Designing a minibinder against ribonuclease VapC

The target is ribonuclease VapC from Verrucomicrobiota, possibly a single domain of the protein.

Target sequence: MIGCLLDTGPLVTLLDRAEPEHASVSNFLSHFQGYRLLTTGAVITEAFHFLSDVREGPERLVSFLAESATEVYDAFGPAALSTAARLMAKYADRPMDFADATLVWLAEQTGTDRVLTLDRRGFRAYRFGRSRRFHLVLDA

Starting binder sequence: MSSRKRVLQNAIELARKYKNKNVDALADDLEELLKKEKDSSKAVSKAFALIDKHKKSFSPEEKKIADKVWSDALRQILIIFAEGLNN

Computed backbone of the complex, before any changes:
Amino acid sequence: MIGCLLDTGPLVTLLDRAEPEHASVSNFLSHFQGYRLLTTGAVITEAFHFLSDVREGPERLVSFLAESATEVYDAFGPAALSTAARLMAKYADRPMDFADATLVWLAEQTGTDRVLTLDRRGFRAYRFGRSRRFHLVLDA
Amino acid sequence: MSSRKRVLQNAIELARKYKNKNVDALADDLEELLKKEKDSSKAVSKAFALIDKHKKSFSPEEKKIADKVWSDALRQILIIFAEGLNN
């Protein structure tokens, strides 16, 4: 089954109706293709932070991850951390944050080139493997 | 809680509607997996492996059914959470 990386932006936007892009993310749902969702602990950490002031936000995040069968990868091992540091140095002019770096690491681990993200400027520039490009599913 | 894997339960239910022997066999294996595997993380990993294993022998049409079933099952979850109806 084809994978899709889940970034913090769409995750938080899905769960918070007050987000400016909420309608845009919801409209994506009518065109969703059979993707399995993958993400990292770093993304989940950020999502908890942004949802801490949203009514039932943390609880809804946990329920969403469970009910959607989203796979969460531990990106805190030495190899992942070393890769994230190199990527953040490489993309310092963006800048690339740690969570984005862990998603690029996950792309390398899984070969997944599809990403659900609102950060077009970042993910259009990022590369993984042998200079592979990301497919930003919200652009389709 | 078995309801925590709602996308898999939705997929099984939707798959049955196609009344296809090979798609039903996948649904049977997924149902058995959800009964036997109590660890949520392991259940998800094993479920995706089962789907990929069955799809290898599917016809092009059966592969389209499987992809549509998964897409529809996950879309139901996404809509529920986008609308705040997950309670």

All structures and binding effects described here are computed, so however reasonable they look, they are predictions and not measurements.

Step 1. The starting design is the first incumbent, the best design so far, against which a mutation is judged. The mutation is R to K at position 6, in the binder's first helix. R6 packs against the target's E67, forms a salt bridge with it and shares a backbone hydrogen bond with it. The change is computed to be about neutral, and the incumbent stays. K6 keeps the packing and the backbone bond but loses the salt bridge, while the binder's V44 loses touch with the target's E71. The salt bridge therefore seems to contribute little, as is common for ion pairs that must compete with water.

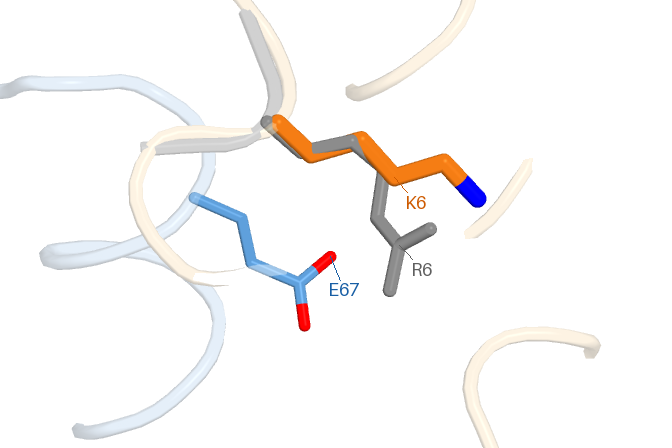
R to K at binder position 6 beside the target's E67, with the old side chain in gray, the new one in orange and target residues in blue. Dashes in these pictures mark polar contacts in a single prediction; the text goes by what most predictions agree on, which may be fewer bonds.

Step 2. The mutation is A to L at position 82, near the end of the binder's fourth helix, where the backbone of A82 hydrogen-bonds to the target's H22. The result is computed to be strongly unfavorable, and it is discarded. L82 does find packing, against the target's L14, S26, L29 and S30, but the bond to H22 disappears and the binder shifts. Although the fourth helix gains contacts elsewhere, R6 and V7 in the first helix lose their backbone bonds to the target's E67. The larger side chain probably fits only at the expense of existing interactions.

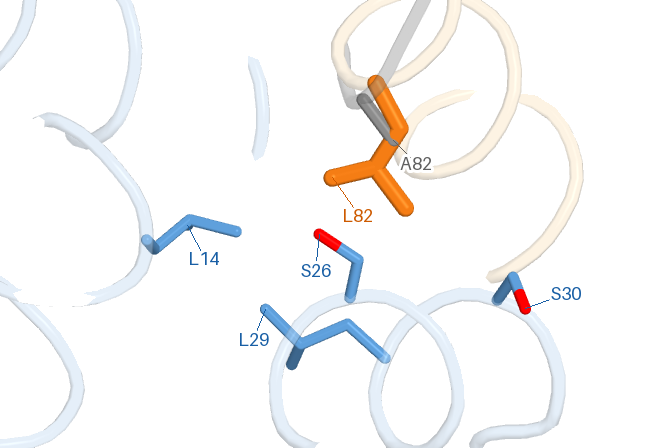
A to L at position 82, with the old binder laid onto the new pose, near the target's L14, S26, L29 and S30.

Step 3. Next comes F to L at position 81, also in the fourth helix. The ring of F81 lies against the target's L15, S63, F64 and E67, and its backbone hydrogen-bonds to the target's R60. This mutation is computed to be highly unfavorable and is dropped. The variant cannot be placed on the target with confidence, so there are no new contacts to read. Leucine is hydrophobic too, which suggests that the site needs the size or flat shape of a ring as well.

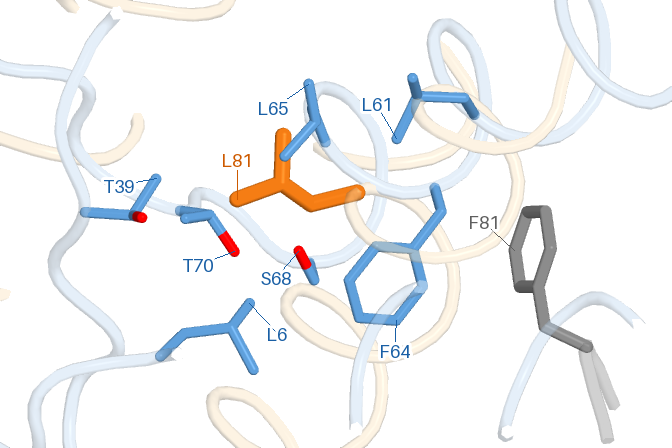
F to L at position 81, with the variant laid onto the earlier design's pose, among target residues including L61, F64, L65 and S68.

Step 4. The same position is changed from F to K, replacing the ring that rests on the target's L15 and F64 with a flexible, charged chain. The effect is computed to be very unfavorable, so F81 remains. Again no reliable binding pose emerges. Lysine lacks the ring's broad face, and it would probably pay a further price for shedding water beside nonpolar residues.

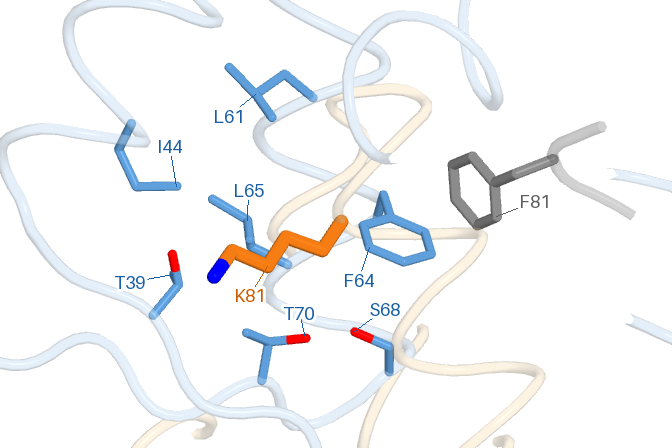
F to K at position 81, with the variant laid onto the earlier design's pose, among target residues including I44, L61, F64 and L65.

Step 5. The mutation F to Y at position 81 adds a hydroxyl to the ring that contacts the target's L15, S63, F64 and E67. It is computed to make little difference, and the incumbent is kept. Y81 preserves that packing and the backbone bond to the target's R60. It also reaches the target's L14 and forms hydrogen bonds to E67 and to the backbone of S63 and F64. These bonds may simply repay the cost of taking the hydroxyl out of water. Together, the variants at this position point to the aromatic ring as the feature that matters.

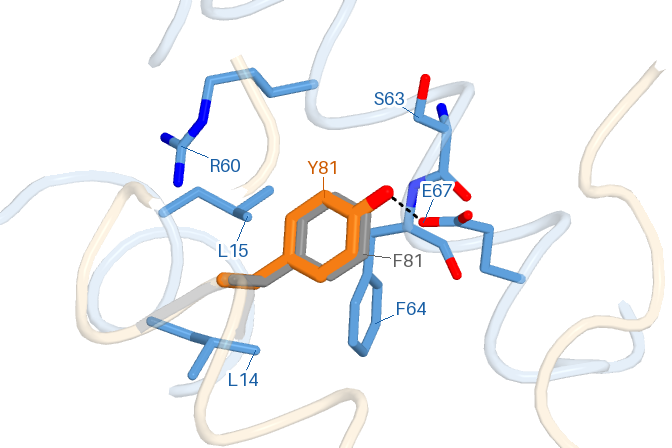
F to Y at position 81, with the target's L14, L15, R60, S63, F64 and E67.

Step 6. One helical turn earlier, the mutation is L to Q at position 78. L78 sits against a hydrophobic patch made of the target's L29, F32 and F64. The substitution is computed to be strongly unfavorable and is not kept. The prediction no longer settles on a convincing complex. Glutamine is close to leucine in size, so polarity is the likely problem: these target side chains offer its amide no hydrogen-bonding partner.

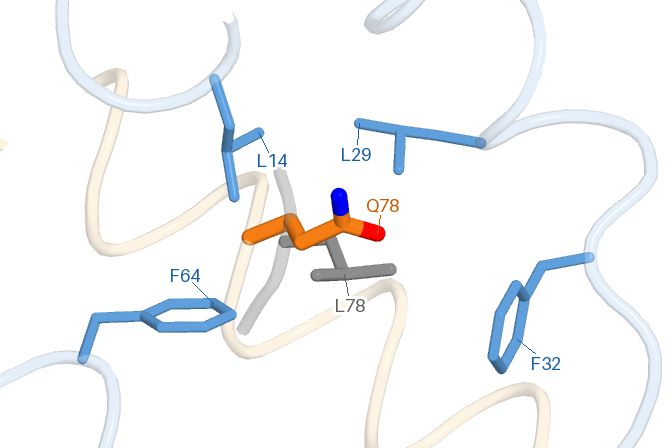
L to Q at position 78, with the variant laid onto the earlier design's pose, near the target's L14, L29, F32 and F64.

Step 7. The mutation L to K at position 78 replaces the same leucine, which packs against the target's L29, F32 and F64. A large unfavorable effect is computed, and the incumbent stands. This variant also lacks a trustworthy pose. The hydrocarbon stem of lysine is apparently no substitute for leucine when it brings a charged tip into so oily a site.

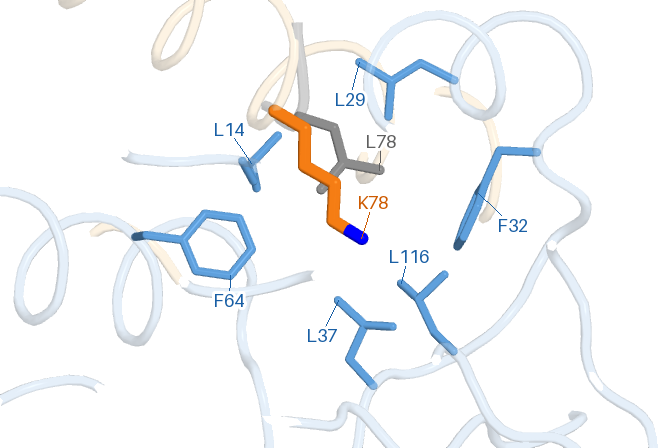
L to K at position 78, with the variant laid onto the earlier design's pose, near target residues including L29, F32, L37 and F64.

Step 8. Another turn back along the helix, the mutation is L to A at position 74. L74 touches the target's F32, L37 and S68. Shortening it is computed to be highly unfavorable, so leucine stays. No dependable pose is found. Alanine suits a helix and adds no polar group, so the likeliest cause is the loss of hydrophobic packing that a lone methyl group cannot supply.

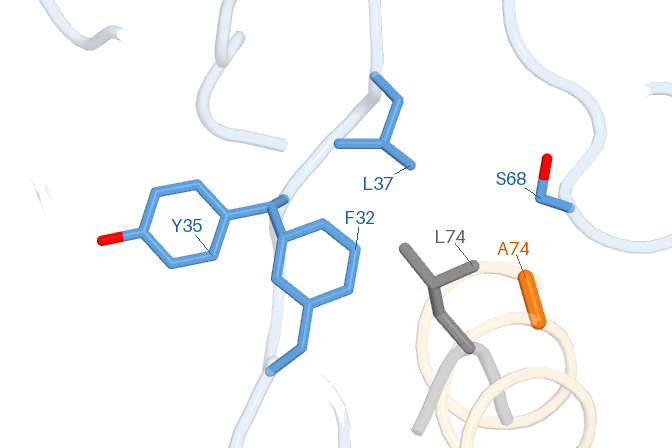
L to A at position 74, with the target's F32, Y35, L37 and S68.

Step 9. In the first helix, the mutation is V to Y at position 7. V7 packs against the target's E67, S68 and A69 and shares a backbone hydrogen bond with E67. The outcome is computed to be very unfavorable, and the mutation is set aside. Y7 still touches the target's S68 and A69 and gains a hydrogen bond to the backbone of Y35, but it loses its contacts with E67. The binder's R6 also loses its backbone bond to that glutamate, and the binder's W70 gives up its contacts with the target's G34 and Y35. The bulky ring seems to disturb a close fit and to displace W70 as the partner of Y35.

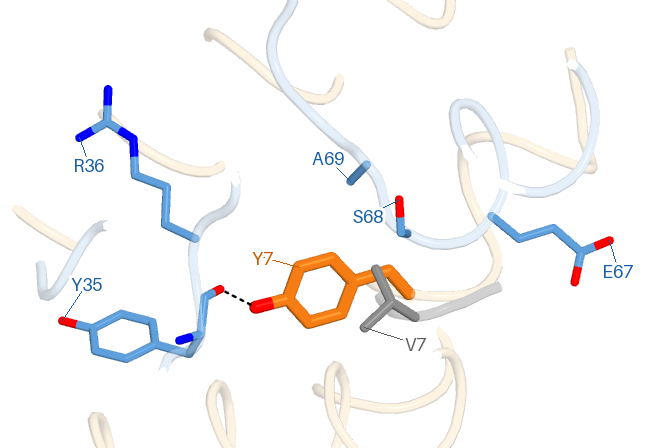
V to Y at position 7, with the target's Y35, R36, E67, S68 and A69.

Step 10. The mutation V to R at position 7 puts a long, charged side chain where valine meets the target's E67, S68 and A69. It is computed to be strongly unfavorable and is not carried forward. The variant's position on the target is too uncertain to interpret. A nearby glutamate evidently does not guarantee a home for arginine. As with tyrosine, the side chain may be too large for the space that valine occupies in this pose.

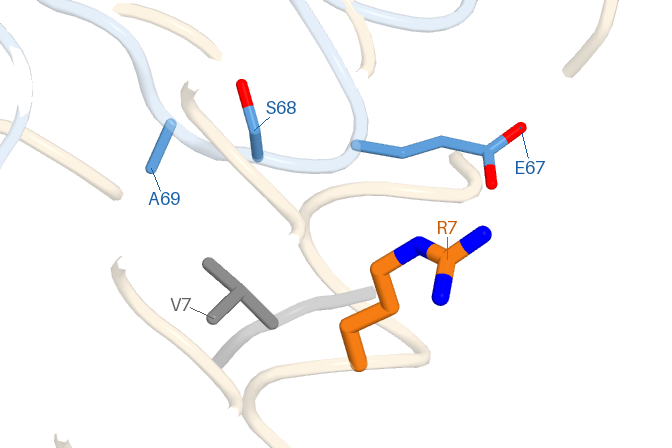
V to R at position 7, with the variant laid onto the earlier design's pose, near the target's E67, S68 and A69.

Step 11. In the third helix, the mutation is F to Q at position 48. F48 packs against the target's M1, R36 and E71. This change is computed to be unfavorable by a wide margin, and the incumbent remains. There is no credible pose to inspect. Although two of those neighbors are charged, their side chains have nonpolar stems, and the ring probably covers these and the methionine better than glutamine can.

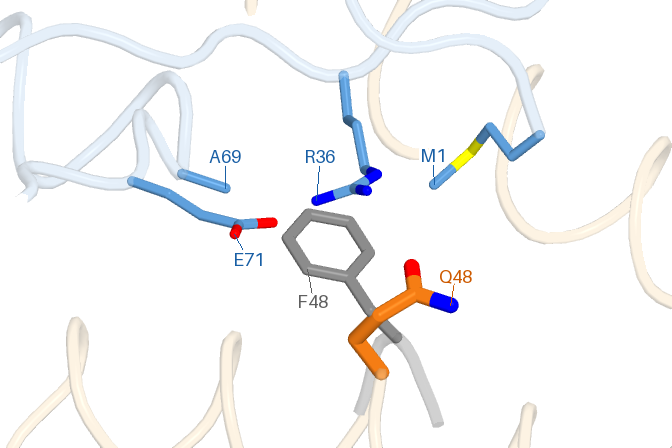
F to Q at position 48, with the target's M1, R36, A69 and E71.

Step 12. The mutation is S to R at position 71, in the fourth helix. The binder's S71 only grazes the target's F32, Q33 and G34. The replacement is computed to be highly unfavorable and is discarded. The model cannot place this variant with any assurance, and the sparse original contacts do not explain why. One possibility is that serine faces the target loop across a gap too narrow for arginine.

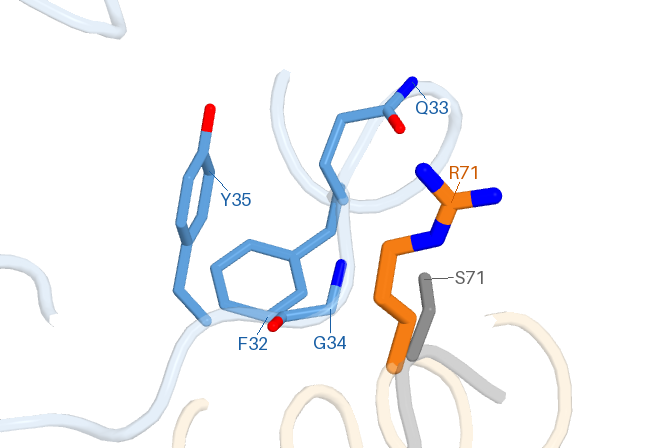
S to R at position 71, with the variant laid onto the earlier design's pose, near the target's F32, Q33, G34 and Y35.

Step 13. The mutation is D to Y at position 67 of the binder, in the same helix, where the aspartate makes only glancing contact with the target's G34. Its effect is computed to be roughly neutral, leaving the incumbent in place. Y67 packs against the target's Q33 and hydrogen-bonds to it, while the binder's R75 and I79 pick up contact with the target's S30. The position probably lies at the rim of the interface, where a large residue has room but exposed contacts are worth little.

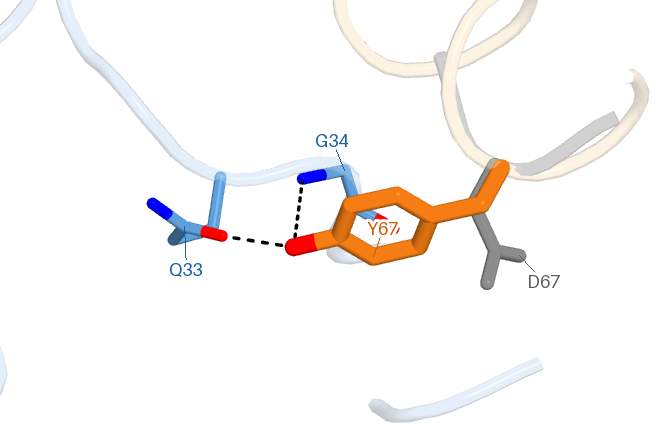
D to Y at position 67, with the target's Q33 and G34.

Step 14. The mutation is W to R at position 70, again in the fourth helix. W70 packs against the target's M1 and G34 and hydrogen-bonds to the backbone of Y35. The change is computed to be favorable, and this variant becomes the incumbent. R70 keeps only the contact with M1, and the binder shifts on the target. The target's E67 changes partners: it parts from the binder's R6, forms a salt bridge with R4 and accepts a hydrogen bond from S41 in the third helix. The contacts of R70 itself do not account for the gain. Removing the rigid indole may instead let the whole binder settle into a better position.

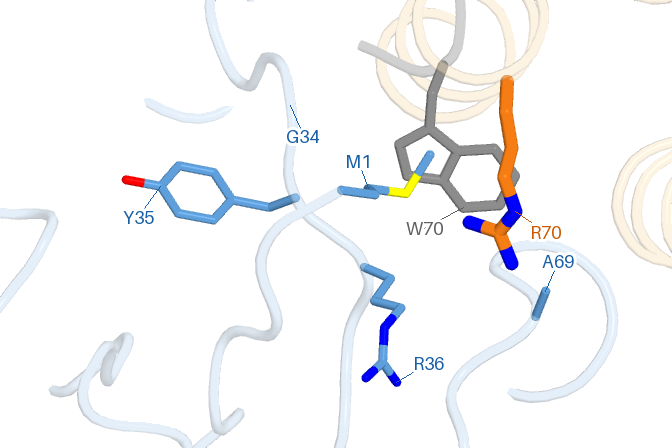
W to R at position 70, with the target's M1, G34, Y35, R36 and A69.

Step 15. With R70 in place, the mutation is L to F at position 78, where leucine still contacts the target's L29, F32 and F64. This is computed to be favorable, so the design with both R70 and F78 becomes the incumbent. F78 keeps those contacts and extends to the target's L14 and L37. Elsewhere, the binder's L74 gains packing with the target's L37, I77 gains packing with S68, and S45 forms a hydrogen bond to the backbone of A66. The ring probably fills the hydrophobic site more completely. That reading agrees with the glutamine and lysine variants, which brought polar groups to the same nonpolar surface.

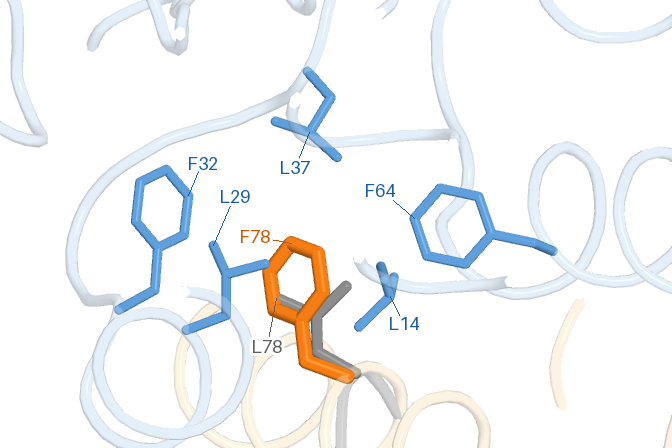
L to F at position 78, with the target's L14, L29, F32, L37 and F64.

Step 16. The mutation is L to R at position 74, whose leucine packs against the target's F32, L37 and S68 in the new incumbent. The result is computed to be strongly unfavorable, and L74 is retained. R74 still touches the target's S68 and hydrogen-bonds to the backbone of Y35, but it gives up F32 and L37. The binder's R70 also loses the target's M1, and its S45 exchanges the hydrogen bond to the target's A66 for simple packing. Alanine and arginine probably share a shortcoming here, since neither supplies leucine's nonpolar bulk where it is needed.

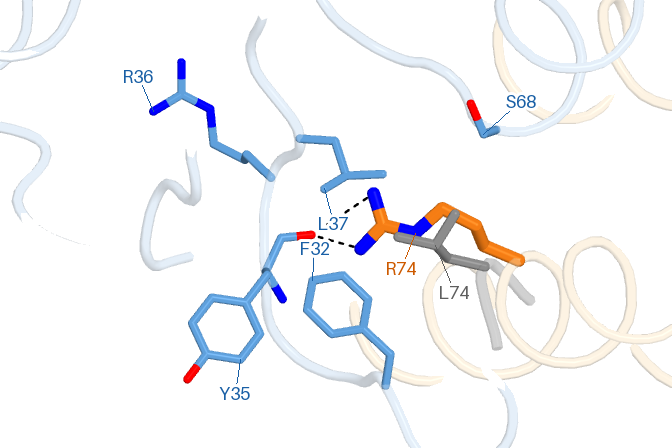
L to R at position 74, with the target's F32, Y35, R36, L37 and S68.

Step 17. The mutation A to L at position 82 is now made in the design carrying R70 and F78, where the backbone of A82 hydrogen-bonds to the target's R17 and H22. It is computed to be unfavorable, though less severely than in step 2, and the incumbent holds. L82 packs against the target's L14, S26 and L29 but makes neither hydrogen bond. In both backgrounds, then, leucine trades backbone bonding for packing, which suggests that a small residue lets this end of the helix approach its polar partners.

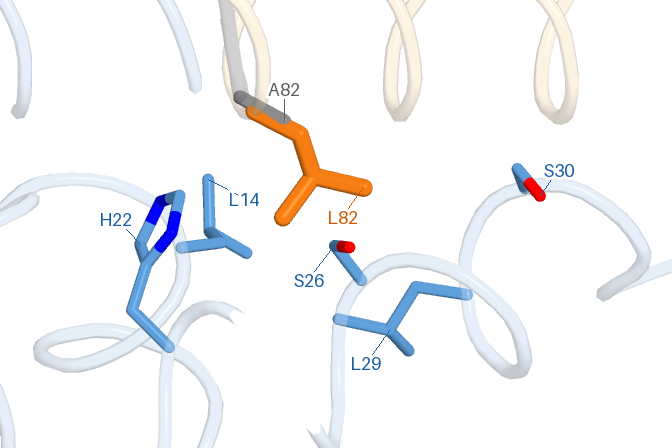
A to L at position 82, with the target's L14, H22, S26, L29 and S30.

The best design overall is the incumbent from step 15, which differs from the start by W to R at position 70 and L to F at position 78. Together these mutations are computed to be strongly favorable, and the interface is predicted with confidence.

Final binder sequence: MSSRKRVLQNAIELARKYKNKNVDALADDLEELLKKEKDSSKAVSKAFALIDKHKKSFSPEEKKIADKVRSDALRQIFIIFAEGLNN

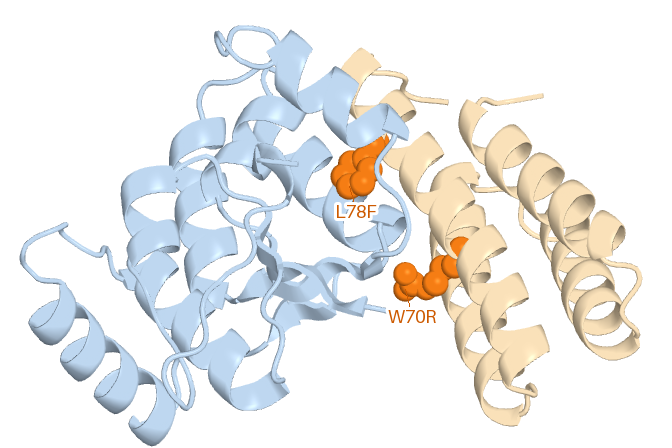
The whole final complex, with the target in pale blue, the binder in pale orange and the side chains that differ from the start as orange spheres.

Against this target, the predictions favor a helix that lays nonpolar side chains from binder positions 74, 78 and 81 along the patch formed by the target's L14, L15, L29, F32, L37 and F64. Position 74 does best with leucine, and position 78 with phenylalanine. Position 81 calls for an aromatic ring, either phenylalanine or tyrosine. Beside them, alanine is preferred at position 82, where the backbone bonds to the target's R17 and H22.

Around this core, the predictions favor arginine over tryptophan at position 70, in a pose where the binder's R4 and S41 engage the target's E67 and its S45 bonds to the backbone of A66. Those polar contacts are not tested individually. In the starting pose, the predictions also favor keeping the compact V7, the small S71 and the aromatic F48, while lysine at position 6 and tyrosine at position 67 make little difference.

The changes predicted to be costly are polar or charged groups in the hydrophobic patch, smaller side chains at positions 74 and 81, and bulky ones at positions 7, 71 and 82. Added contacts alone are a poor guide, because a larger residue can make them while disrupting others. The enlargement that is computed to help extends existing nonpolar packing and leaves the neighboring interactions in place.